The site on the HigA-family addiction module antidote protein, a bacterial antitoxin, posed a problem of mixed chemistry. A binder had to cover nonpolar side chains spread over an N-terminal loop and neighbouring helices while accommodating the acidic and basic residues among them. Here an antibody Fv was mutated stepwise against this site, each mutant being compared with the best design so far, termed the working design. All structures and binding effects were inferred by computation, not measured.

The target sequence was: MQMFDPPHPGEILKEMYLKPLNISVTAFAENIGVRRATVSSLINKKSSITPMMAVRLGKALKTTPDLWLGLQMEYDLWQIKQETRNNKAIENINTLIA

The starting Fv was: VH: QVQLQESGPGLVKPSETLSLTCTVSGYSITNGGSWNWIRQPFGKGLEWMGYINYLGNTRFNPSLKNRVTISRDTSKNQFSLKLSSVTAADTAVYYCARSGSSGALGYWGQGTTVTVSS VL: DIQMTQSPSSLSASVGDRVTITCRASQDIMFFLNWYQQKPGKAPKLLIYYARVLESGVPSRFSGSGSGTDYTFTISSLQPEDIATYFCQQLFFHPPTFGGGTKLEIK

Computed backbone of the complex, before any changes:
């Protein structure tokens, strides 16, 4: 996927799922079997979605784990693109496949 | 509470540079969000032109190539659009707008009409 | 650029009618789609983001649905103040692009 300026997956979790369900961070964390701080860190954009978290979210929210990992991948690729813009170390990598 | 207002000349000659300023009140442009320019040519739909975000990073619509520049003056809480080498096709209503992390354009100025004519 | 094909281009309906407007994206945009209302002589107003989330203060008669390439905007019971042009906007691909609009009139 080639998403432009993607939101952090925690934003998607909060806005599309938790807010409409009117569920507290504490109640949601309990349901998926993680600490409240784990969910809080995710929705505040301080941590990434791991494969295990993607499985937990998929079960709880009736999505695939692939949705969450895809969102995380798009976010991470965008962030790294901003960090490496005009980065000579990356620009100097030779393409080895024709 | 957040209010945006476009200002600038309503008439621009072909080949010259269109220059508009958006004055923001009720919210500091350095506190958050992305500060966008959108235009609506007569008889056509909306076109996103670009933004400058709260950190000063810019992104532009590739269809405008290198003709578009967006800048800001944080001391005046303003951000500005420059569009070079204008033609009649650039005649439109120009809006400034704020987007949050969702990318949705939640706050808009009232728009200003710019006509490109000899 | 991603083409957003919006249908119909114009629509006439009576007060109380259920109104449906569609947008089709040329590629999968994965629910990154907004709906805007633009009344004559006014700036657009955001109604819906992430395909289905209502903006604060937007009446519940407005709704959105869809995924992938096909998205639907619905007014459950049309009101006189809903006379406007409605636009979709995709945000998945650069640059963000808008649909051509649907002009809604009241009979």
């Amino acid at each position: 996927m080639q998403m432009f300026d993607p939101p952090h997956p925690g934003e998607i979790l909060k806005e599309m799922y938790l807010k409409p369900l009117n569920i507290s961070v504490t109640a949601f964390a309990e349901n998926i079997g993680v600490r409240r701080a784990t969910v809080s860190s995710l929705i505040n954009k301080k941590s990434s979605i791991t494969p295990m978290m993607a499985v937990r979210l998929g079960k709880a929210l009736k999505t695939t784990p692939d949705l969450w990992l895809g969102l995380q991948m798009e976010y991470d690729l965008w962030q790294i693109k901003q960090e490496t813009r005009n980065n000579k170390a990356i620009e100097n990598i030779n393409t080895l496949i024709a | 509470q957040v209010q945006l207002q476009e200002s600038g000349p309503g008439l621009v000659k072909p080949s010259e540079t269109l220059s508009l300023t958006c004055t923001v009140s009720g919210y500091s442009i350095t506190n958050g969000g992305s500060w966008n320019w959108i235009r609506q040519p007569f008889g056509k739909g909306l076109e996103w032109m670009g933004y400058i975000n709260y950190l000063g990073n810019t992104r532009f619509n590739p269809s405008l190539k290198n003709r578009v520049t967006i800048s800001r003056d944080t001391s005046k809480n303003q951000f500005s659009l420059k569009l070079s080498s204008v033609t009649a096709a650039d005649t439109a209503v120009y809006y400034c707008a704020r987007s949050g992390s969702s990318g949705a354009l939640g706050y808009w100025g009232q728009g200003t009409t710019v006509t490109v004519s000899s | 650029d991603i083409q957003m094909t919006q249908s119909p281009s114009s629509l006439s309906a009576s007060v109380g009618d259920r109104v449906t407007i569609t947008c089709r994206a040329s590629q999968d945009i994965m629910f990154f789609l907004n709906w805007y209302q633009q009344k004559p002589g006014k700036a657009p107003k955001l109604l819906i983001y992430y395909a289905r989330v209502l903006e604060s203060g937007v009446p519940s008669r407005f709704s959105g649905s869809g995924s992938g390439t096909d998205y639907t905007f619905t007014i459950s019971s049309l009101q006189p103040e809903d006379i406007a042009t409605y636009f979709c906007q995709q945000l998945f691909f650069h640059p963000p692009t808008f649909g051509g609009g649907t002009k809604l009139e009241i009979k």

Binder residues carry the prefix H: or L: for the heavy or light chain, and target residues carry none. Numbering is sequential along each chain.

In the starting model, target Phe4 was surrounded by H:Trp48, H:Tyr51, H:Arg59, L:His94 and L:Pro96. CDR-L1 and CDR-L2 together covered the helical residues Ile12, Met16, Leu67 and Leu71, while H:Ser101 and L:Tyr49 formed hydrogen bonds to Glu11 and Glu15, respectively.

## Mutant 1: H:Y51L

H:Y51L, in CDR-H2, made predicted binding weaker and was discarded. The tyrosine had lain against Phe4 and Asp5 and hydrogen-bonded to the latter, whereas leucine made no persistent contact. L:Pro96 also lost Phe4, and L:Met30 lost Leu71. A looser enclosure of Phe4 may have caused the decline.

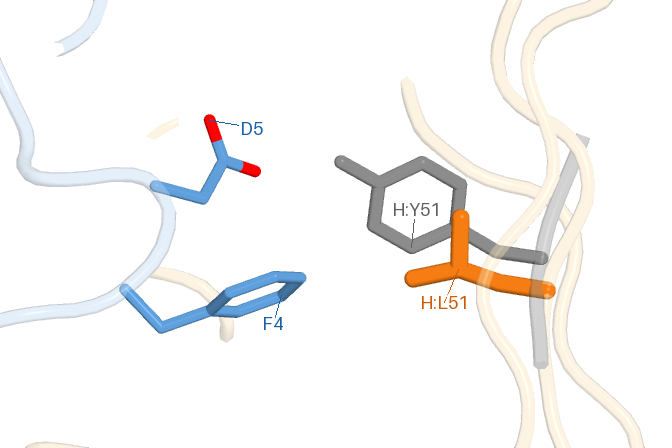
H:Y51L beside Phe4 and Asp5, with the old side chain in gray, the new one in orange and target residues in blue. These views use one predicted model apiece and draw its polar contacts as dashes; the text follows the consensus of the predictions, so the two can differ.

## Mutant 2: H:S102N

With H:S102N, in CDR-H3, computed affinity was neither appreciably raised nor lowered. Serine and asparagine both only grazed Glu11, so this polar exchange apparently had little to act on. Serine was retained.

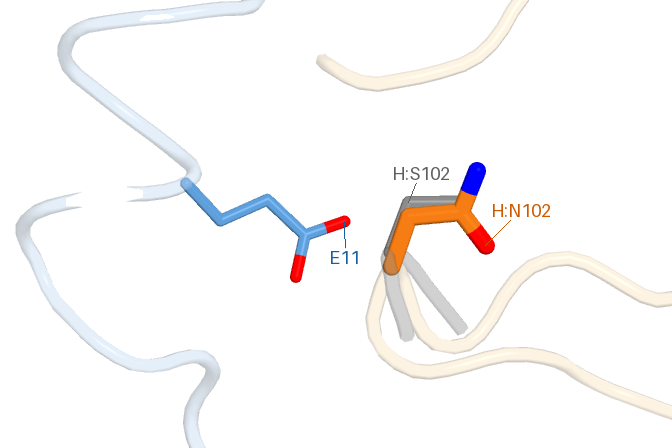
H:S102N beside target Glu11.

## Mutant 3: L:F92Y

L:F92Y, in CDR-L3, left modelled target engagement comparable to that of the working design and was not adopted. Tyrosine gave up the contact with Met1 but kept the packing against Met3 and the backbone-to-backbone hydrogen bond with Phe4. The added hydroxyl offered no evident benefit.

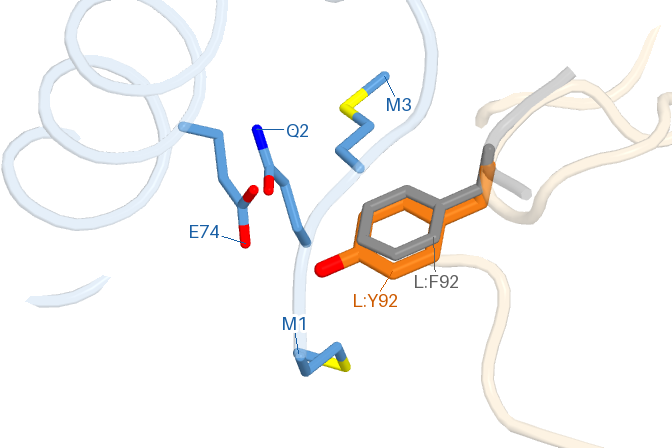
L:F92Y with target Met1, Gln2, Met3 and Glu74.

## Mutant 4: L:Y50S

When the binder carried L:Y50S, its predicted affinity fell sharply. This CDR-L2 tyrosine had rested across Ile12, Glu15 and Met16 on one helix; with serine, the complex could not be modelled reliably. So short a side chain probably could not replace the broad face of the ring, and tyrosine was kept.

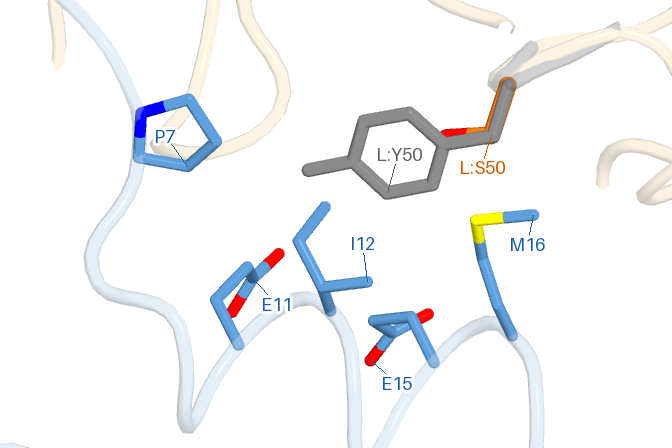
L:Y50S, laid onto the earlier design's pose, with target Pro7, Glu11, Ile12, Glu15 and Met16.

## Mutant 5: H:Y51I

H:Y51I made essentially no difference to predicted binding and was not carried forward. Isoleucine lost Asp5 but, unlike leucine, stayed against Phe4, where H:Asn53 joined it. The H:Trp48 contact and L:Phe92 hydrogen bond with Phe4 disappeared, as did the L:Met30 contact with Leu71. Since both replacements lacked the hydrogen bond to Asp5, packing against Phe4 seemed the more important role of this position.

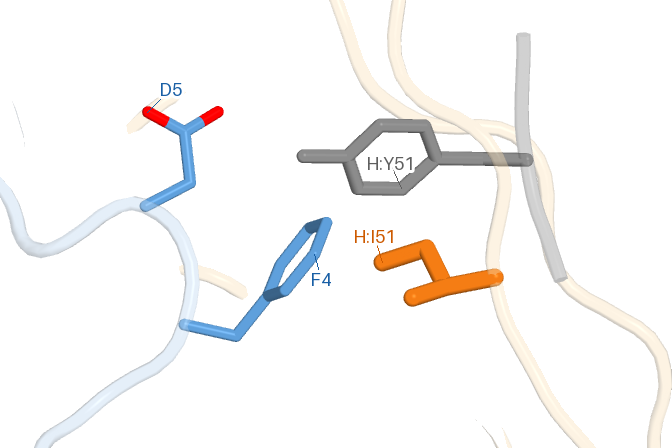
H:Y51I beside target Phe4 and Asp5.

## Mutant 6: H:R59S

With H:R59S, in CDR-H2, computed affinity was raised, and this mutant became the working design. Arginine had touched Phe4 and hydrogen-bonded to Gln82, but had also placed its positive charge near Arg85. Serine preserved only the Phe4 contact. Relief of charge repulsion plausibly outweighed the lost hydrogen bond.

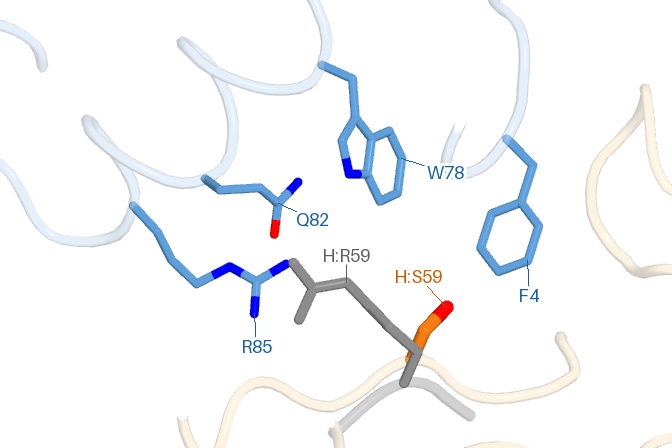
H:R59S with target Phe4, Trp78, Gln82 and Arg85.

## Mutant 7: H:S34L, L:V53P and L:L91F

The joint effect of H:S34L, L:V53P and L:L91F was greatly reduced engagement in the model, and all were rejected. L:Val53 had packed against Met16, while H:Ser34 in CDR-H1 and L:Leu91 in CDR-L3 had only brushed Asp5 and Phe4, respectively. No dependable binding geometry emerged. Proline might have distorted CDR-L2, or the larger side chains might have crowded the interface, but these causes could not be separated.

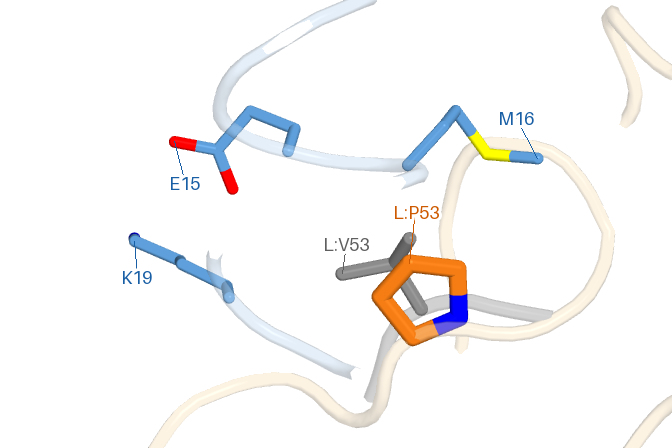
L:V53P with target Glu15, Met16 and Lys19.

## Mutant 8: H:S34E, H:Y51N and L:F92G

When the binder carried H:S34E, H:Y51N and L:F92G, its expected affinity dropped steeply, and the set was discarded. The mutant could not be placed with confidence. It lacked the rings that had met Phe4 and Met3, and it bore a carboxylate at a position formerly near Asp5. Lost packing, repulsion and the flexibility of glycine were all possible contributors.

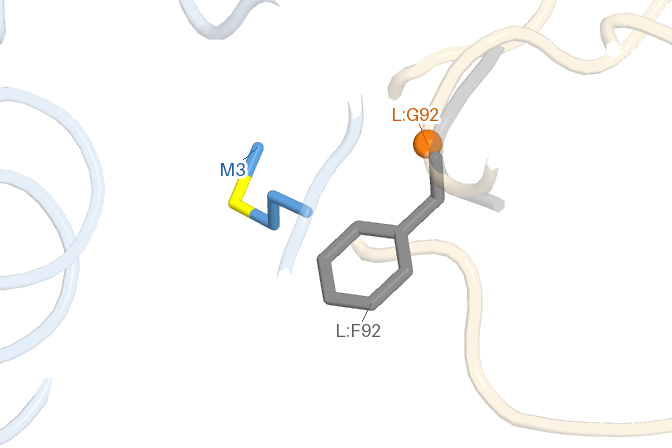
L:F92G, laid onto the earlier design's pose, beside target Met3.

## Mutant 9: L:Y50I

L:Y50I made predicted binding much weaker and was rejected. In the working design, tyrosine now spanned Pro7, Glu11, Ile12, Glu15 and Met16 and hydrogen-bonded to Glu11. Isoleucine gave no trustworthy complex, suggesting that hydrophobicity alone was insufficient without the reach and flatness of a ring.

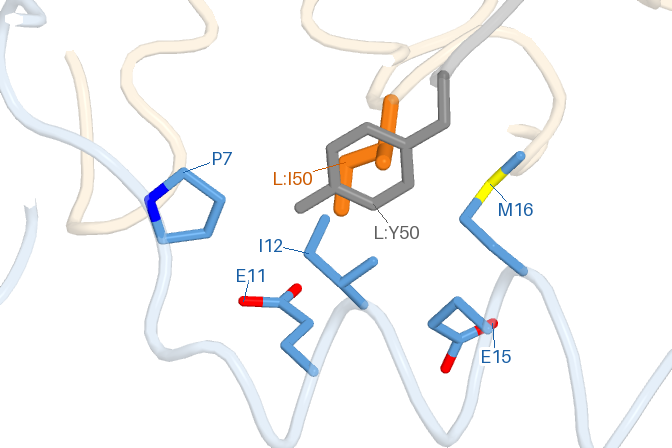
L:Y50I with target Pro7, Glu11, Ile12, Glu15 and Met16.

## Mutant 10: L:Y50H

With L:Y50H, computed affinity was markedly lowered, and tyrosine again remained. Its extensive contact with the helix gave way to an uncertain binding arrangement. Histidine is flat and aromatic, but its ring is smaller and more polar, and was presumably a poor match for Pro7, Ile12 and Met16.

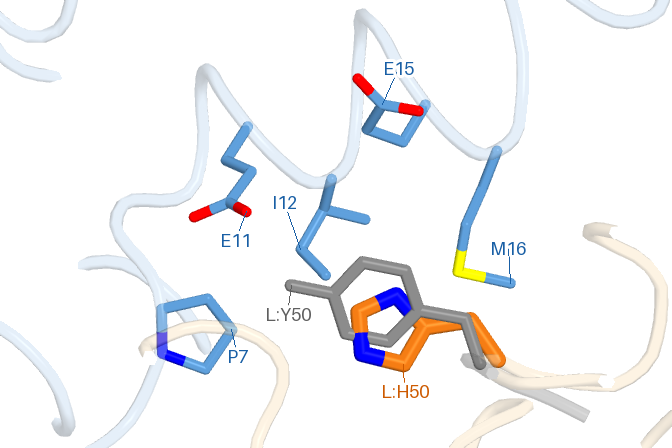
L:Y50H with target Pro7, Glu11, Ile12, Glu15 and Met16.

## Mutant 11: L:F92A

L:F92A improved modelled engagement and joined H:R59S in the working design. Alanine surrendered the packing against Met3 but kept the main-chain hydrogen bond with Phe4, which needs no ring. New contacts formed between L:Gln27 and Met1, L:Phe31 and Leu71, and L:Phe93 and Met3. Removing bulk may have let the neighbouring residues settle against the target.

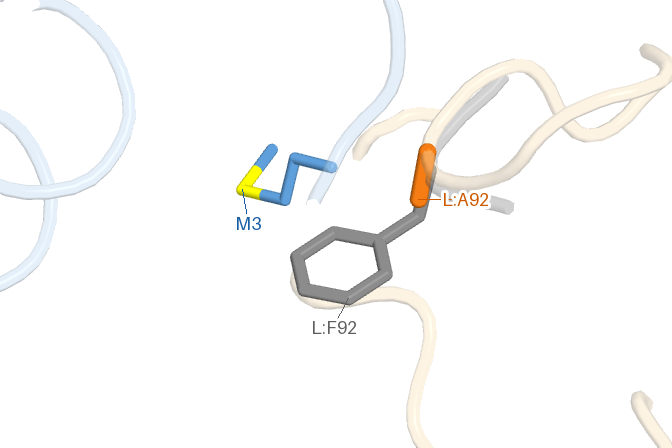
L:F92A beside target Met3.

## Mutant 12: H:N57H, L:Y50T and L:L91I

When H:N57H, L:Y50T and L:L91I were introduced, predicted affinity fell sharply, and none was kept. H:Asn57 and L:Leu91 had made only marginal contact with Arg85 and Phe4, respectively, whereas L:Tyr50 had covered the helix broadly. The mutant's placement was unresolved. Earlier single mutants made loss of the tyrosine the likeliest cause, although it was not isolated here.

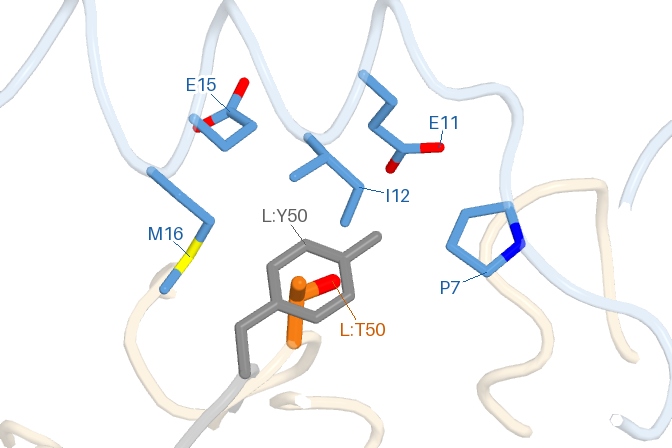
L:Y50T with target Pro7, Glu11, Ile12, Glu15 and Met16.

## Mutant 13: H:T58A, H:S102G and L:A92F

H:T58A, H:S102G and L:A92F together made predicted binding weaker and were set aside. H:Ala58 lost the backbone hydrogen bond that threonine had made to Arg85. H:Gly102 gained a backbone hydrogen bond to Glu11, but H:Ser101 lost its own bond to that residue. The restored L:Phe92 met Met1 and Met3, while L:Gln27 released Met1 and L:Phe31 released Leu71. Undoing L:F92A probably contributed, though its share was unknown.

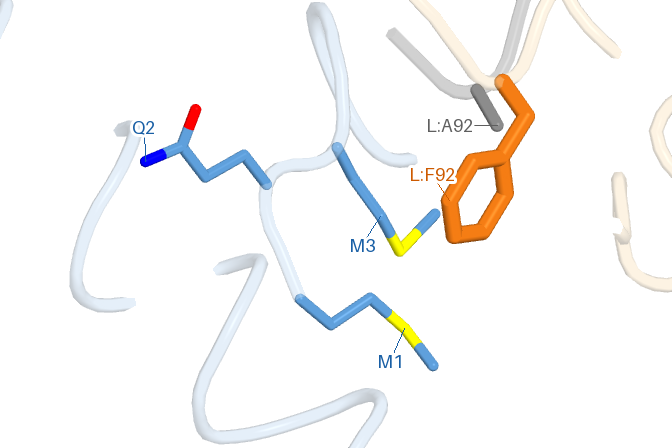
L:A92F with target Met1, Gln2 and Met3.

## Mutant 14: H:S59K, L:V53Q and L:A92F

With H:S59K, L:V53Q and L:A92F, computed affinity was greatly lowered, and the working design stood. H:Lys59 kept Phe4 and added Trp78 packing and a salt bridge to Asp5. L:Gln53 exchanged Met16 for Lys19 and a hydrogen bond to the Glu15 backbone, and L:Phe92 regained Met3. Elsewhere, H:Asn57 bonded to Gln82 and L:Phe32 reached Met16, but other CDR-L1 residues lost Met1, Ile12 and Leu71.

The new polar bonds evidently did not compensate. Disturbed nonpolar packing and the return of positive charge to the position near Arg85 were possible costs, but the contacts did not clearly explain so large a decline.

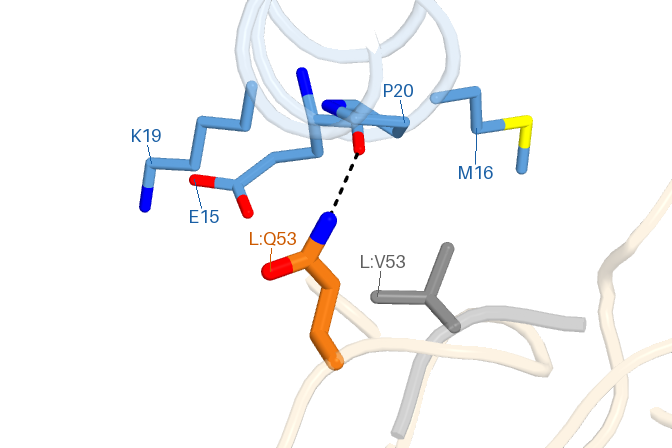
L:V53Q with target Glu15, Met16, Lys19 and Pro20.

## Mutant 15: H:N31D, H:S59R and L:A92F

The combination of H:N31D, H:S59R and L:A92F strongly reduced modelled engagement and was rejected. Neither H:Asn31 nor its replacement contacted the target consistently, and H:Arg59 touched Phe4 as serine had. L:Phe92 covered Met1 and Met3, while L:Gln27, L:Phe31 and L:Phe93 lost Met1, Leu71 and Gln2, respectively. Reversal of both adopted mutations was the simplest explanation, although an effect of the aspartate could not be excluded.

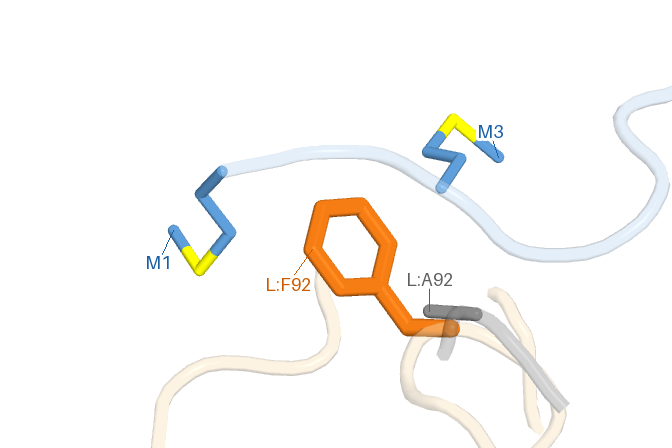
L:A92F beside target Met1 and Met3.

## Mutant 16: L:Y50F, L:F93Y and L:H94N

When the binder carried L:Y50F, L:F93Y and L:H94N, its predicted affinity rose, and all were adopted. L:Phe50 retained the tyrosine's packing against Pro7, Glu11, Ile12, Glu15 and Met16 without the hydrogen bond to Glu11, suggesting that the ring mattered more than its hydroxyl. In CDR-L3, L:Tyr93 still lay along Met1, Gln2 and Met3, and L:Asn94 still met Phe4. L:Met30 gained Met3 as L:Gln27 lost Met1. These modest changes did not explain the gain, which could not be assigned to any one mutation.

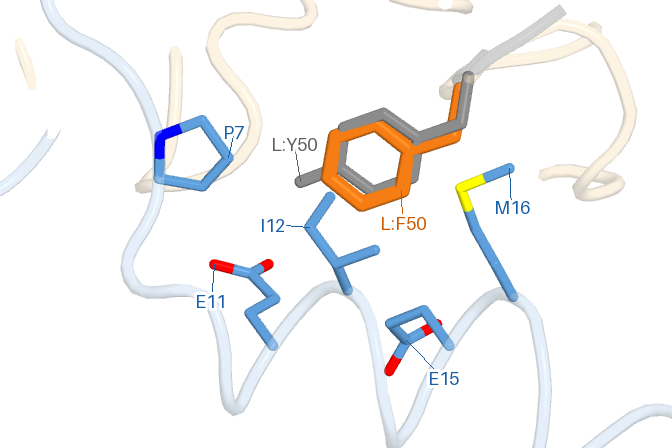
L:Y50F with target Pro7, Glu11, Ile12, Glu15 and Met16.

## Requirements of the site

Mutant 16 was the best design overall, with a confidently modelled interface and much stronger predicted binding than the starting Fv. It carried H:R59S, L:Y50F, L:F92A, L:F93Y and L:H94N.

Its sequence was: VH: QVQLQESGPGLVKPSETLSLTCTVSGYSITNGGSWNWIRQPFGKGLEWMGYINYLGNTSFNPSLKNRVTISRDTSKNQFSLKLSSVTAADTAVYYCARSGSSGALGYWGQGTTVTVSS VL: DIQMTQSPSSLSASVGDRVTITCRASQDIMFFLNWYQQKPGKAPKLLIYFARVLESGVPSRFSGSGSGTDYTFTISSLQPEDIATYFCQQLAYNPPTFGGGTKLEIK

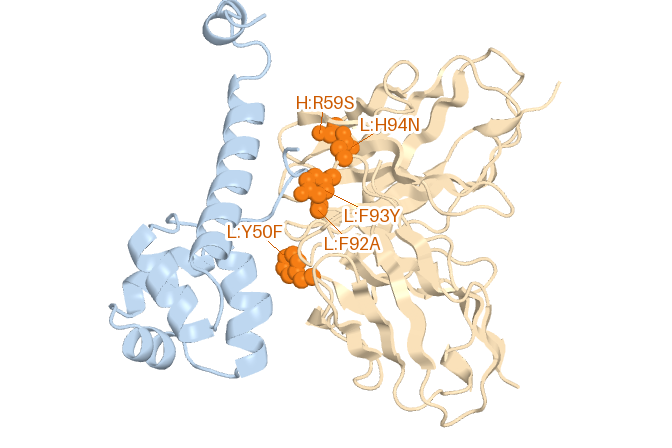
The final complex, with the target in pale blue, the binder in pale orange and side chains that differ from the start as orange spheres.

On the target's helical surface, the predictions favored a six-membered aromatic ring at L:50, either tyrosine or phenylalanine, lying across Ile12, Met16 and their neighbours. L:Met30, L:Phe31, L:Phe32 and L:Val53 completed the nonpolar cover, with hydrogen bonds from H:Ser101 and L:Tyr49 alongside, although none of these was varied alone.

At the N-terminal loop, they favored enclosing Phe4 with H:Trp48, L:Asn94, L:Pro96 and a side chain at H:51 that stayed in contact, as tyrosine and isoleucine did. Small residues were preferred at two positions: neutral serine at H:59, near Arg85, and alanine at L:92, where the backbone bonded to Phe4 while the adjacent aromatic at L:93 covered Met1 to Met3.

The predictions argued against small, aliphatic or more polar replacements at L:50, leucine at H:51, positive charge at H:59 and a bulky ring at L:92. They also gave no support to trading nonpolar packing for additional hydrogen bonds or salt bridges.